The antibody Fv covered a stretch of β-sheet, its adjoining loops and one face of a helix on a type II toxin-antitoxin system HicA family toxin from Verrucomicrobiota. All structures and outcomes here were computed, not measured, and real binding may differ.

Target sequence: MSRYASNQDVVRFFASHGIEVTHVRREGDLRHLRVKDHPLTLPMPASPDECLRIVRECIESISKPGA

Starting Fv: VH: EVQLVESGGGLVQPGGSLRLSCAASEINFRFTLIRWVRQAPGKGLEWVSDIITFGYTRYADSVKGRFSISRDNSKNTMYLQMSDLRAEDTAVYYCARLKMTGNSLSWVWGQGTTVTVSS VL: DIQMTQSPASLSASVGDRVTISCQASQDVKNSPNWYQHKPGRAPKLLIFDSNRLNTGVPSRFSGSGSGTHFTLTISSLQPEDIATYYCLQTRSYLYTFGGGTKVEIK

Backbone model:
Amino acid sequence: MSRYASNQDVVRFFASHGIEVTHVRREGDLRHLRVKDHPLTLPMPASPDECLRIVRECIESISKPGA
Amino acid sequence: EVQLVESGGGLVQPGGSLRLSCAASEINFRFTLIRWVRQAPGKGLEWVSDIITFGYTRYADSVKGRFSISRDNSKNTMYLQMSDLRAEDTAVYYCARLKMTGNSLSWVWGQGTTVTVSS
Amino acid sequence: DIQMTQSPASLSASVGDRVTISCQASQDVKNSPNWYQHKPGRAPKLLIFDSNRLNTGVPSRFSGSGSGTHFTLTISSLQPEDIATYYCLQTRSYLYTFGGGTKVEIK
Repeated sequence: MSRYASNQDVVRFFASHGIEVTHVRREGDLRHLRVKDHPLTLPMPASPDECLRIVRECIESISKPGA
Repeated sequence: EVQLVESGGGLVQPGGSLRLSCAASEINFRFTLIRWVRQAPGKGLEWVSDIITFGYTRYADSVKGRFSISRDNSKNTMYLQMSDLRAEDTAVYYCARLKMTGNSLSWVWGQGTTVTVSS
Repeated sequence: DIQMTQSPASLSASVGDRVTISCQASQDVKNSPNWYQHKPGRAPKLLIFDSNRLNTGVPSRFSGSGSGTHFTLTISSLQPEDIATYYCLQTRSYLYTFGGGTKVEIK
């Protein structure tokens, strides 16, 4: 994930993978997202695959801990 | 509600080491951004260090190379390993976690633990 | 680094007075600043987030305003329990920076 991507590009990236997020705020090289009412912070730049894995793990933990 | 409890402060000589702990009881703590902030006697608040998922860490220039932040997800505990301590590191150290309020972000703070670096 | 300059460094006012504290950023911080109340021996307490939004459980006499580089915290009617040091914090940049603090006392 590029540090230069727009907030909407970040949202569209996750949407293209079936994941809904809200971009809450940028903090330097960090992006604070809302994922199912949980805050989640991603470092930027970061690997797209790592970002997807972390967000999916967070969703699973919130919805079904230990699944 | 959600409480953060710092511990591990104490008196240490210059050049010494100390490990601070920050424990929390919140579910999904491992995905929450957590940081250390300190206040030296008679001074304002100063950001020290962050940790997030991936093990991504950030440090203030004043502590870079001497402090190491880490996290034990199984214990919902964050640590600040301090090495090569100096008199200017004397402060109350707070841990804080990121909290979402509506569409806005804020920080929830612990009570603090005191570190005194003195000969 | 983004510098946050608070003024005044201290102030003294009577119960019931309107108190205004200023915070100036060295560059555009949007609406990122938070305001904290800090009493000795206690953790800092969030009063205002996103420059003008009141945190849950904070008395309505506290309010915030501003965007860009100039921000204010206002206490509409100072109460004895409001004796504290107040800090702004910018959260726009990589390194968070606090203002130097404003100590508020009762005459």

Numbering is sequential along each chain, not by an antibody scheme. Heavy-chain CDR1 and CDR2 lay over a largely nonpolar patch formed by target Leu40 to Pro43 and helix residues Ile54 and Cys58. Heavy-chain CDR3 and the light chain met a more polar region around target Arg25, Glu27, His32 and Arg34. The starting Fv was the first baseline, the design from which a mutant was made and against which it was judged.

The first mutant combined heavy-chain N28Y, Y56R and G102L. The asparagine had touched target His38 and hydrogen-bonded to Ser61, the tyrosine had rested on Leu30 and Pro43, and the glycine had grazed Arg34. The combination was predicted to be affinity-reducing and was dropped. No reliable binding pose emerged, so the loss could not be traced to one substitution.

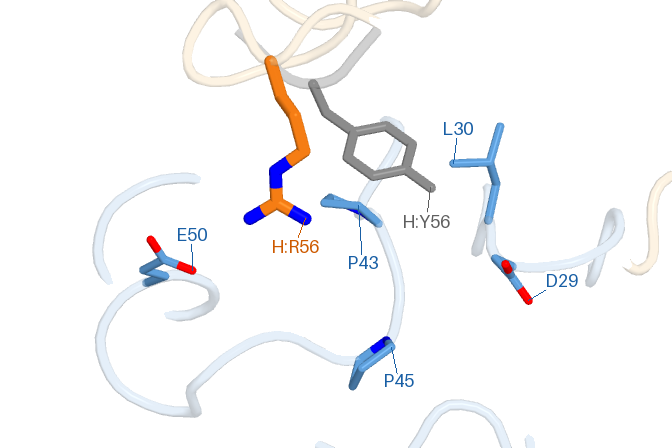
Heavy-chain Y56R, with the old side chain in gray, the new one in orange, and target Asp29, Leu30, Pro43, Pro45 and Glu50 in blue. These views use one predicted model apiece and draw its polar contacts as dashes; some don't hold up in repeat predictions, and the text doesn't count them.

Heavy-chain Y56E replaced the same ring over target Leu30 and Pro43, while light-chain R92F changed a residue with no consistent contact. The modelled complex bound less tightly than the baseline. Its geometry was uncertain, though a carboxylate would plausibly suit those nonpolar side chains poorly.

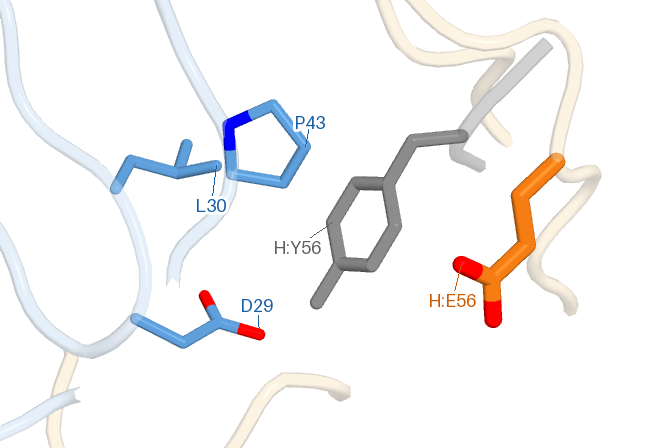
Heavy-chain Y56E beside target Asp29, Leu30 and Pro43.

Heavy-chain N28S and I52S altered the asparagine at target His38 and Ser61 and the isoleucine lying along Thr41, Leu42 and Pro43. In the model, the pair appeared to impair binding. The Fv could not be placed with confidence, leaving the cause open.

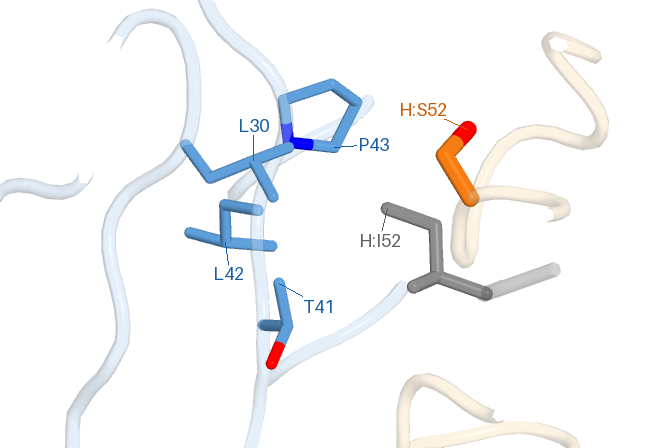
Heavy-chain I52S near target Leu30, Thr41, Leu42 and Pro43.

The next mutant carried heavy-chain I52F, R58G and L105W. The isoleucine had covered target Thr41 to Pro43, the arginine had paired with Glu27 and leaned on Leu30, and the leucine had met His32. Together they made an affinity-reducing change in the prediction. No dependable pose was found; a lost salt bridge or crowding by either new ring could have contributed.

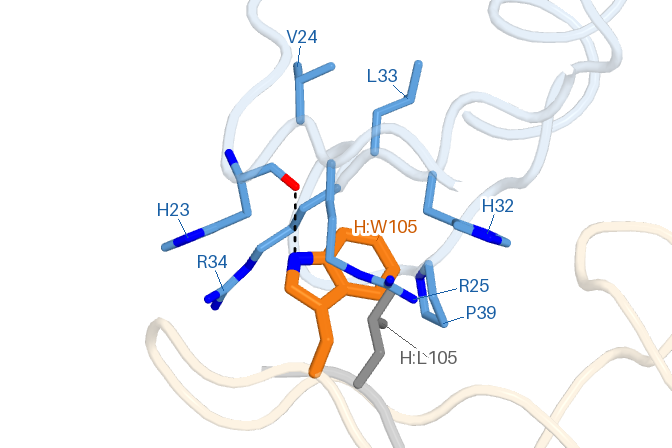
Heavy-chain L105W among target His23, Arg25, His32, Arg34 and Pro39.

Heavy-chain R30N and L105V replaced the arginine salt-bridged to target Glu57 and the leucine against His32. This complex was expected to bind less tightly than the baseline, which remained the starting Fv. The pose was again unresolved. Losing the charge pair was a possible cause, inseparable here from shortening the leucine.

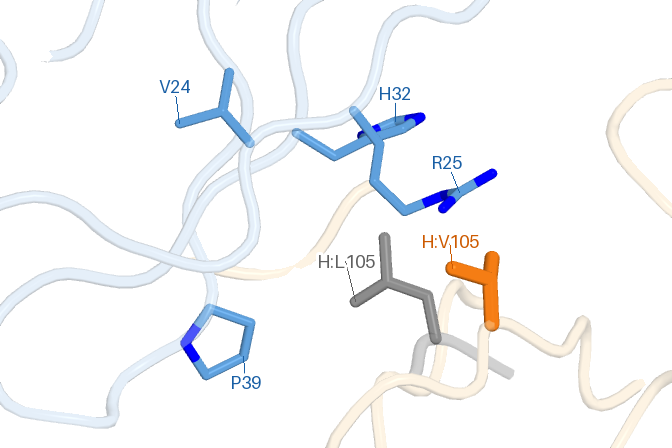
Heavy-chain L105V beside target Val24, Arg25, His32 and Pro39.

Heavy-chain T32S and T53V changed two threonines, the first brushing target His38 and the second resting on Ile54. The modelled pair appeared to enhance binding, and both substitutions entered the baseline. Serine and valine kept those same contacts. Exchanging a hydroxyl for a methyl group may have suited the nonpolar target Ile54 without adding much bulk, but neither substitution was tested alone.

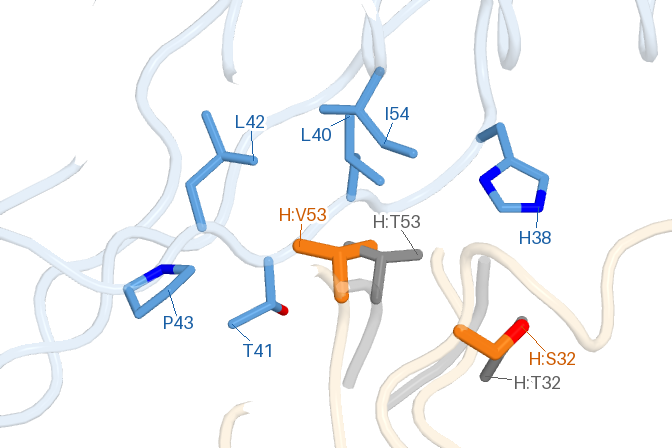
Heavy-chain T53V and T32S with target His38, Leu40 to Pro43, and Ile54.

Heavy-chain V53F then put an aromatic ring in place of that valine against target Ile54. It was predicted to be strongly affinity-reducing, and valine stayed. No trustworthy pose remained, suggesting that a space that accepted threonine or valine was too small for phenylalanine.

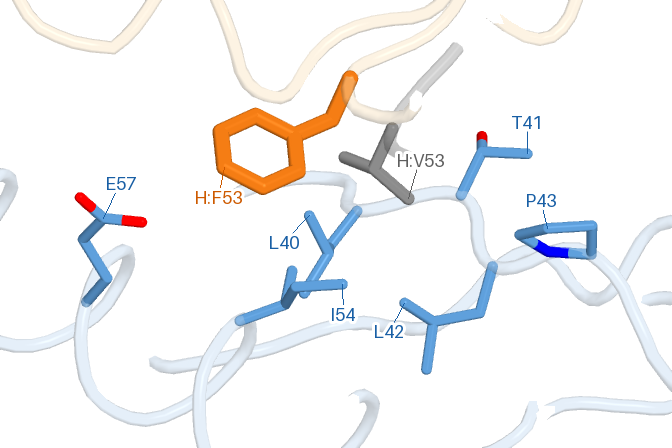
Heavy-chain V53F near target Leu40 to Pro43, Ile54 and Glu57.

Heavy-chain L105E introduced an acid where leucine, in this baseline, touched target Val24, Arg25 and His32. The computed complex bound more tightly, and the mutant became the baseline. The glutamate hydrogen-bonded to target His23 and lay against Arg25, forming a salt bridge with it, while heavy-chain Met100 gained contact with target His23. Matching the local positive charge probably outweighed the losses, which included hydrogen bonds from heavy-chain Asn103 to target Arg34 and from the light-chain Thr91 backbone to target Arg25.

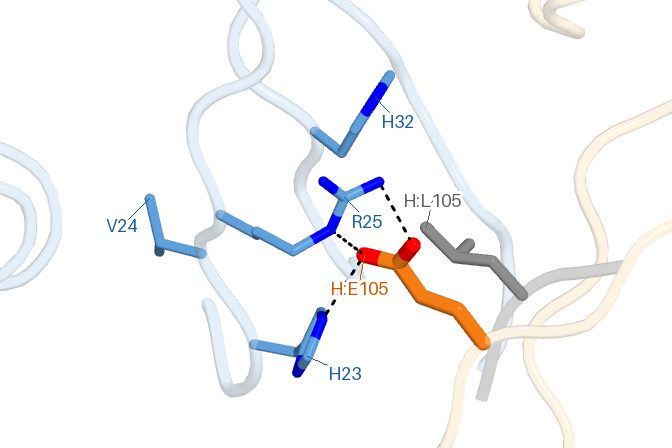
Heavy-chain L105E with target His23, Val24, Arg25 and His32.

Heavy-chain F31L replaced a ring that spanned target Leu40, Ile54, Glu57, Cys58 and Ser61. In the model it appeared to impair binding severely. Leucine retained only target Cys58. Heavy-chain Arg30 traded its salt bridge with target Glu57 for a hydrogen bond to Ser61, and packing on target Thr41 and Leu42 also diminished. Hydrophobicity alone seemed insufficient: the ring's breadth probably seated the loop across both strand and helix.

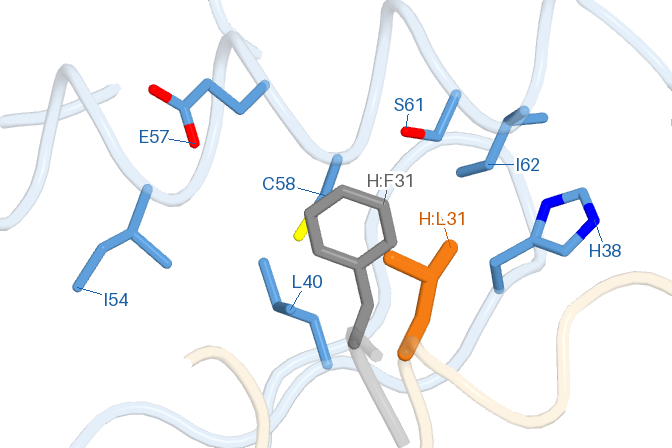
Heavy-chain F31L among target Leu40, Ile54, Glu57, Cys58 and Ser61.

Heavy-chain E26L changed a glutamate that had no lasting contact with the target. The substitution was predicted to be roughly affinity-neutral and was not kept. Leucine found no partner either, as might be expected outside the interface.

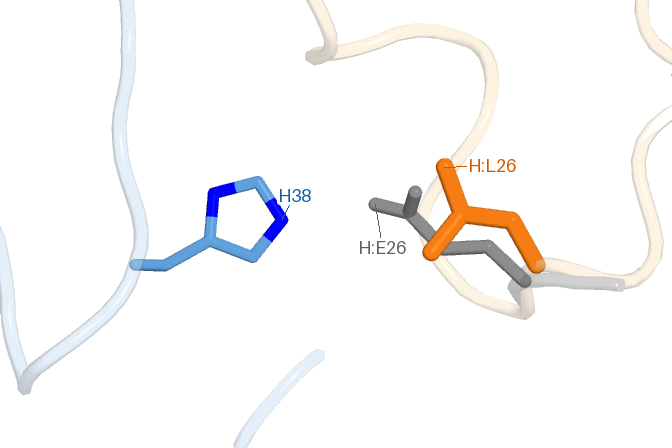
Heavy-chain E26L shown with target His38.

Heavy-chain Y56F and L98F came together. The tyrosine had hydrogen-bonded to target Asp29 and lain against it, Leu30 and Pro43; the leucine had touched His32 and Pro39. The modelled complex bound about as tightly as the baseline, which was retained. Heavy-chain Phe56 lost target Asp29 but held Leu30 and Pro43, heavy-chain Phe98 kept the leucine's partners, and light-chain Asp50 gained a salt bridge to target Arg25. The tyrosine's ring therefore seemed to matter more than its hydroxyl.

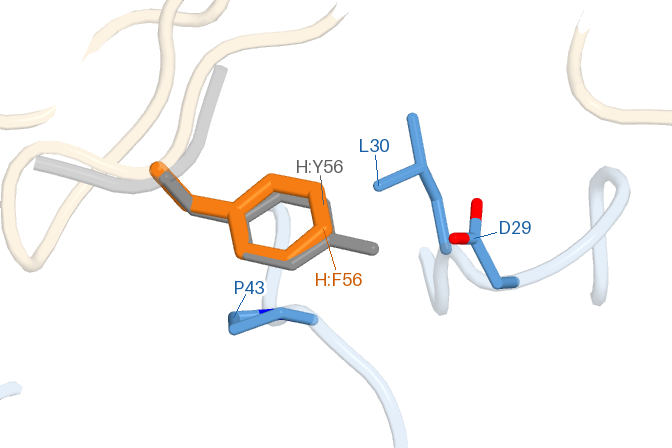
Heavy-chain Y56F beside target Asp29, Leu30 and Pro43.

Heavy-chain R30N and N103L replaced the arginine paired with target Glu57 and an asparagine lightly touching His23 and Arg34. As modelled, they appeared to impair binding and were dropped. Heavy-chain Asn30 made no stable contact, and the leucine only skimmed target Thr22, His23 and Arg34. Heavy-chain Phe31 also lost target Ile54, and heavy-chain Phe54 lost target Pro43 and Glu50. The salt bridge may have helped position those rings, although R30N was never isolated.

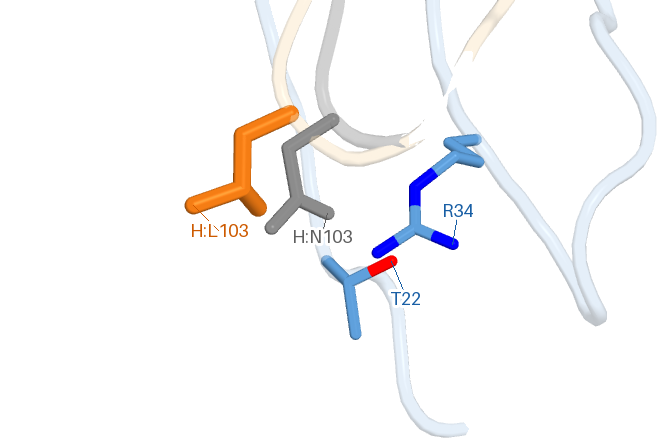
Heavy-chain N103L near target Thr22 and Arg34.

Heavy-chain F31K and E105Q altered the ring between target Leu40 and the helix, and the glutamate engaging His23 and Arg25. The prediction was a large affinity-reducing change, with no credible pose. Charge in a nonpolar site and the loss of a salt bridge were both plausible causes, and the baseline stood.

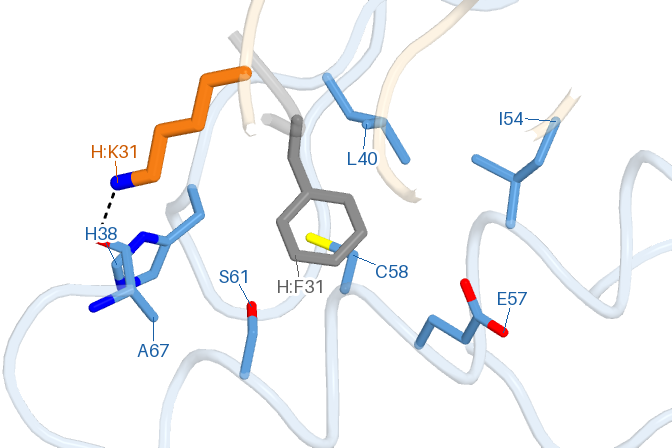
Heavy-chain F31K among target His38, Leu40, Ile54, Glu57, Cys58 and Ser61.

Heavy-chain L98F was then made alone, at the leucine touching target His32 and Pro39. The complex was computed to bind about as tightly as the baseline, and leucine stayed. Phenylalanine met the same residues, and light-chain Asp50 again paired with target Arg25. The site apparently had room for a ring but gained little from it.

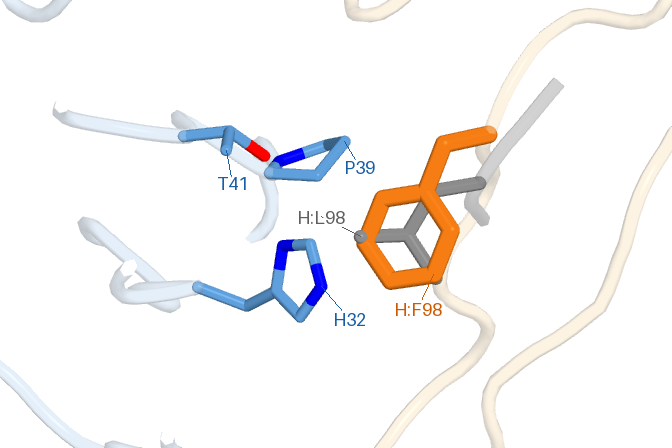
Heavy-chain L98F beside target His32, Pro39 and Thr41.

Another mutant joined heavy-chain M100I and W107Y with light-chain S93D. The methionine had contacted target His23, Leu33, Arg34 and Pro39, while the other two had no regular partners. In the model, binding appeared essentially unaffected, and none was kept. Isoleucine held all but target Leu33, tyrosine grazed target Glu27, and aspartate remained unengaged. The salt bridge from light-chain Asp50 to target Arg25 appeared once more without evident benefit. Largely preserved packing probably explained the even result.

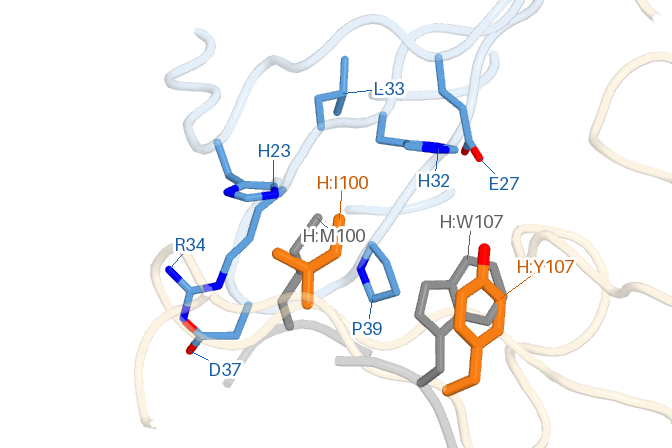
Heavy-chain M100I and W107Y with target His23, Glu27, Leu33, Arg34 and Pro39.

Heavy-chain I52A and N103Y were combined with light-chain Y96F. The isoleucine had lain along target Thr41 to Pro43, the asparagine had brushed His23 and Arg34, and the tyrosine had just reached Glu27. The predicted complex bound more tightly than the baseline, and all three were carried forward. Alanine only grazed target Leu30 and Thr41, heavy-chain Tyr103 stayed marginal, and light-chain Phe96 settled against target Glu27. Heavy-chain Leu33 gained target Leu30 and heavy-chain Phe54 gained target Ala46, though heavy-chain Asp50 came near the like-charged target Glu27. The smaller alanine may have let its neighbours approach, but the contacts did not show which substitution helped.

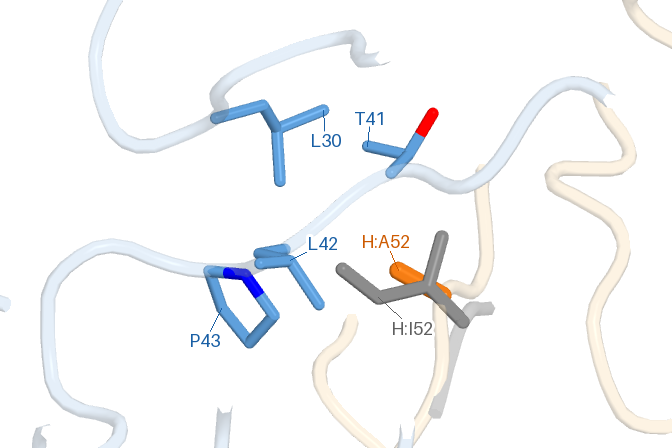
Heavy-chain I52A near target Leu30, Thr41, Leu42 and Pro43.

That mutant was the best design overall, carrying heavy-chain T32S, I52A, T53V, N103Y and L105E and light-chain Y96F. It was predicted to bind far better than the starting Fv, with moderate confidence in its interface.

Final Fv: VH: EVQLVESGGGLVQPGGSLRLSCAASEINFRFSLIRWVRQAPGKGLEWVSDIAVFGYTRYADSVKGRFSISRDNSKNTMYLQMSDLRAEDTAVYYCARLKMTGYSESWVWGQGTTVTVSS VL: DIQMTQSPASLSASVGDRVTISCQASQDVKNSPNWYQHKPGRAPKLLIFDSNRLNTGVPSRFSGSGSGTHFTLTISSLQPEDIATYYCLQTRSYLFTFGGGTKVEIK

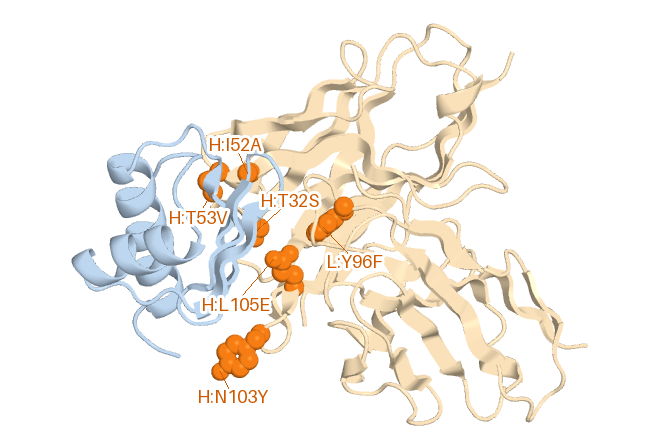
The whole final complex, with the target in pale blue, the Fv in pale orange, and side chains that differ from the start as orange spheres.

On the target's nonpolar patch, the predictions favored phenylalanine at heavy-chain 31 between target Leu40 and the helix, a compact side chain such as valine at heavy-chain 53 against target Ile54, and an aromatic ring at heavy-chain 56 over target Leu30 and Pro43. Around that patch they favored complementary charge, most clearly glutamate at heavy-chain 105 facing target His23 and Arg25, and probably arginine at heavy-chain 30 facing target Glu57. Heavy-chain Phe54 on the patch, and heavy-chain Arg35 and Arg58 paired with target Glu27, also carried the interface but were not tested individually.

The predictions disfavored leucine at heavy-chain 31 and a bulky ring at heavy-chain 53. Combined mutants also argued, less directly, against lysine at heavy-chain 31 and either charge at heavy-chain 56. Heavy-chain 52 remained ambiguous, since alanine appeared in an improved mutant but serine and phenylalanine in poorer ones. Heavy-chain 26, 98, 100 and 107 and light-chain 93 accepted the substitutions tried with little predicted effect.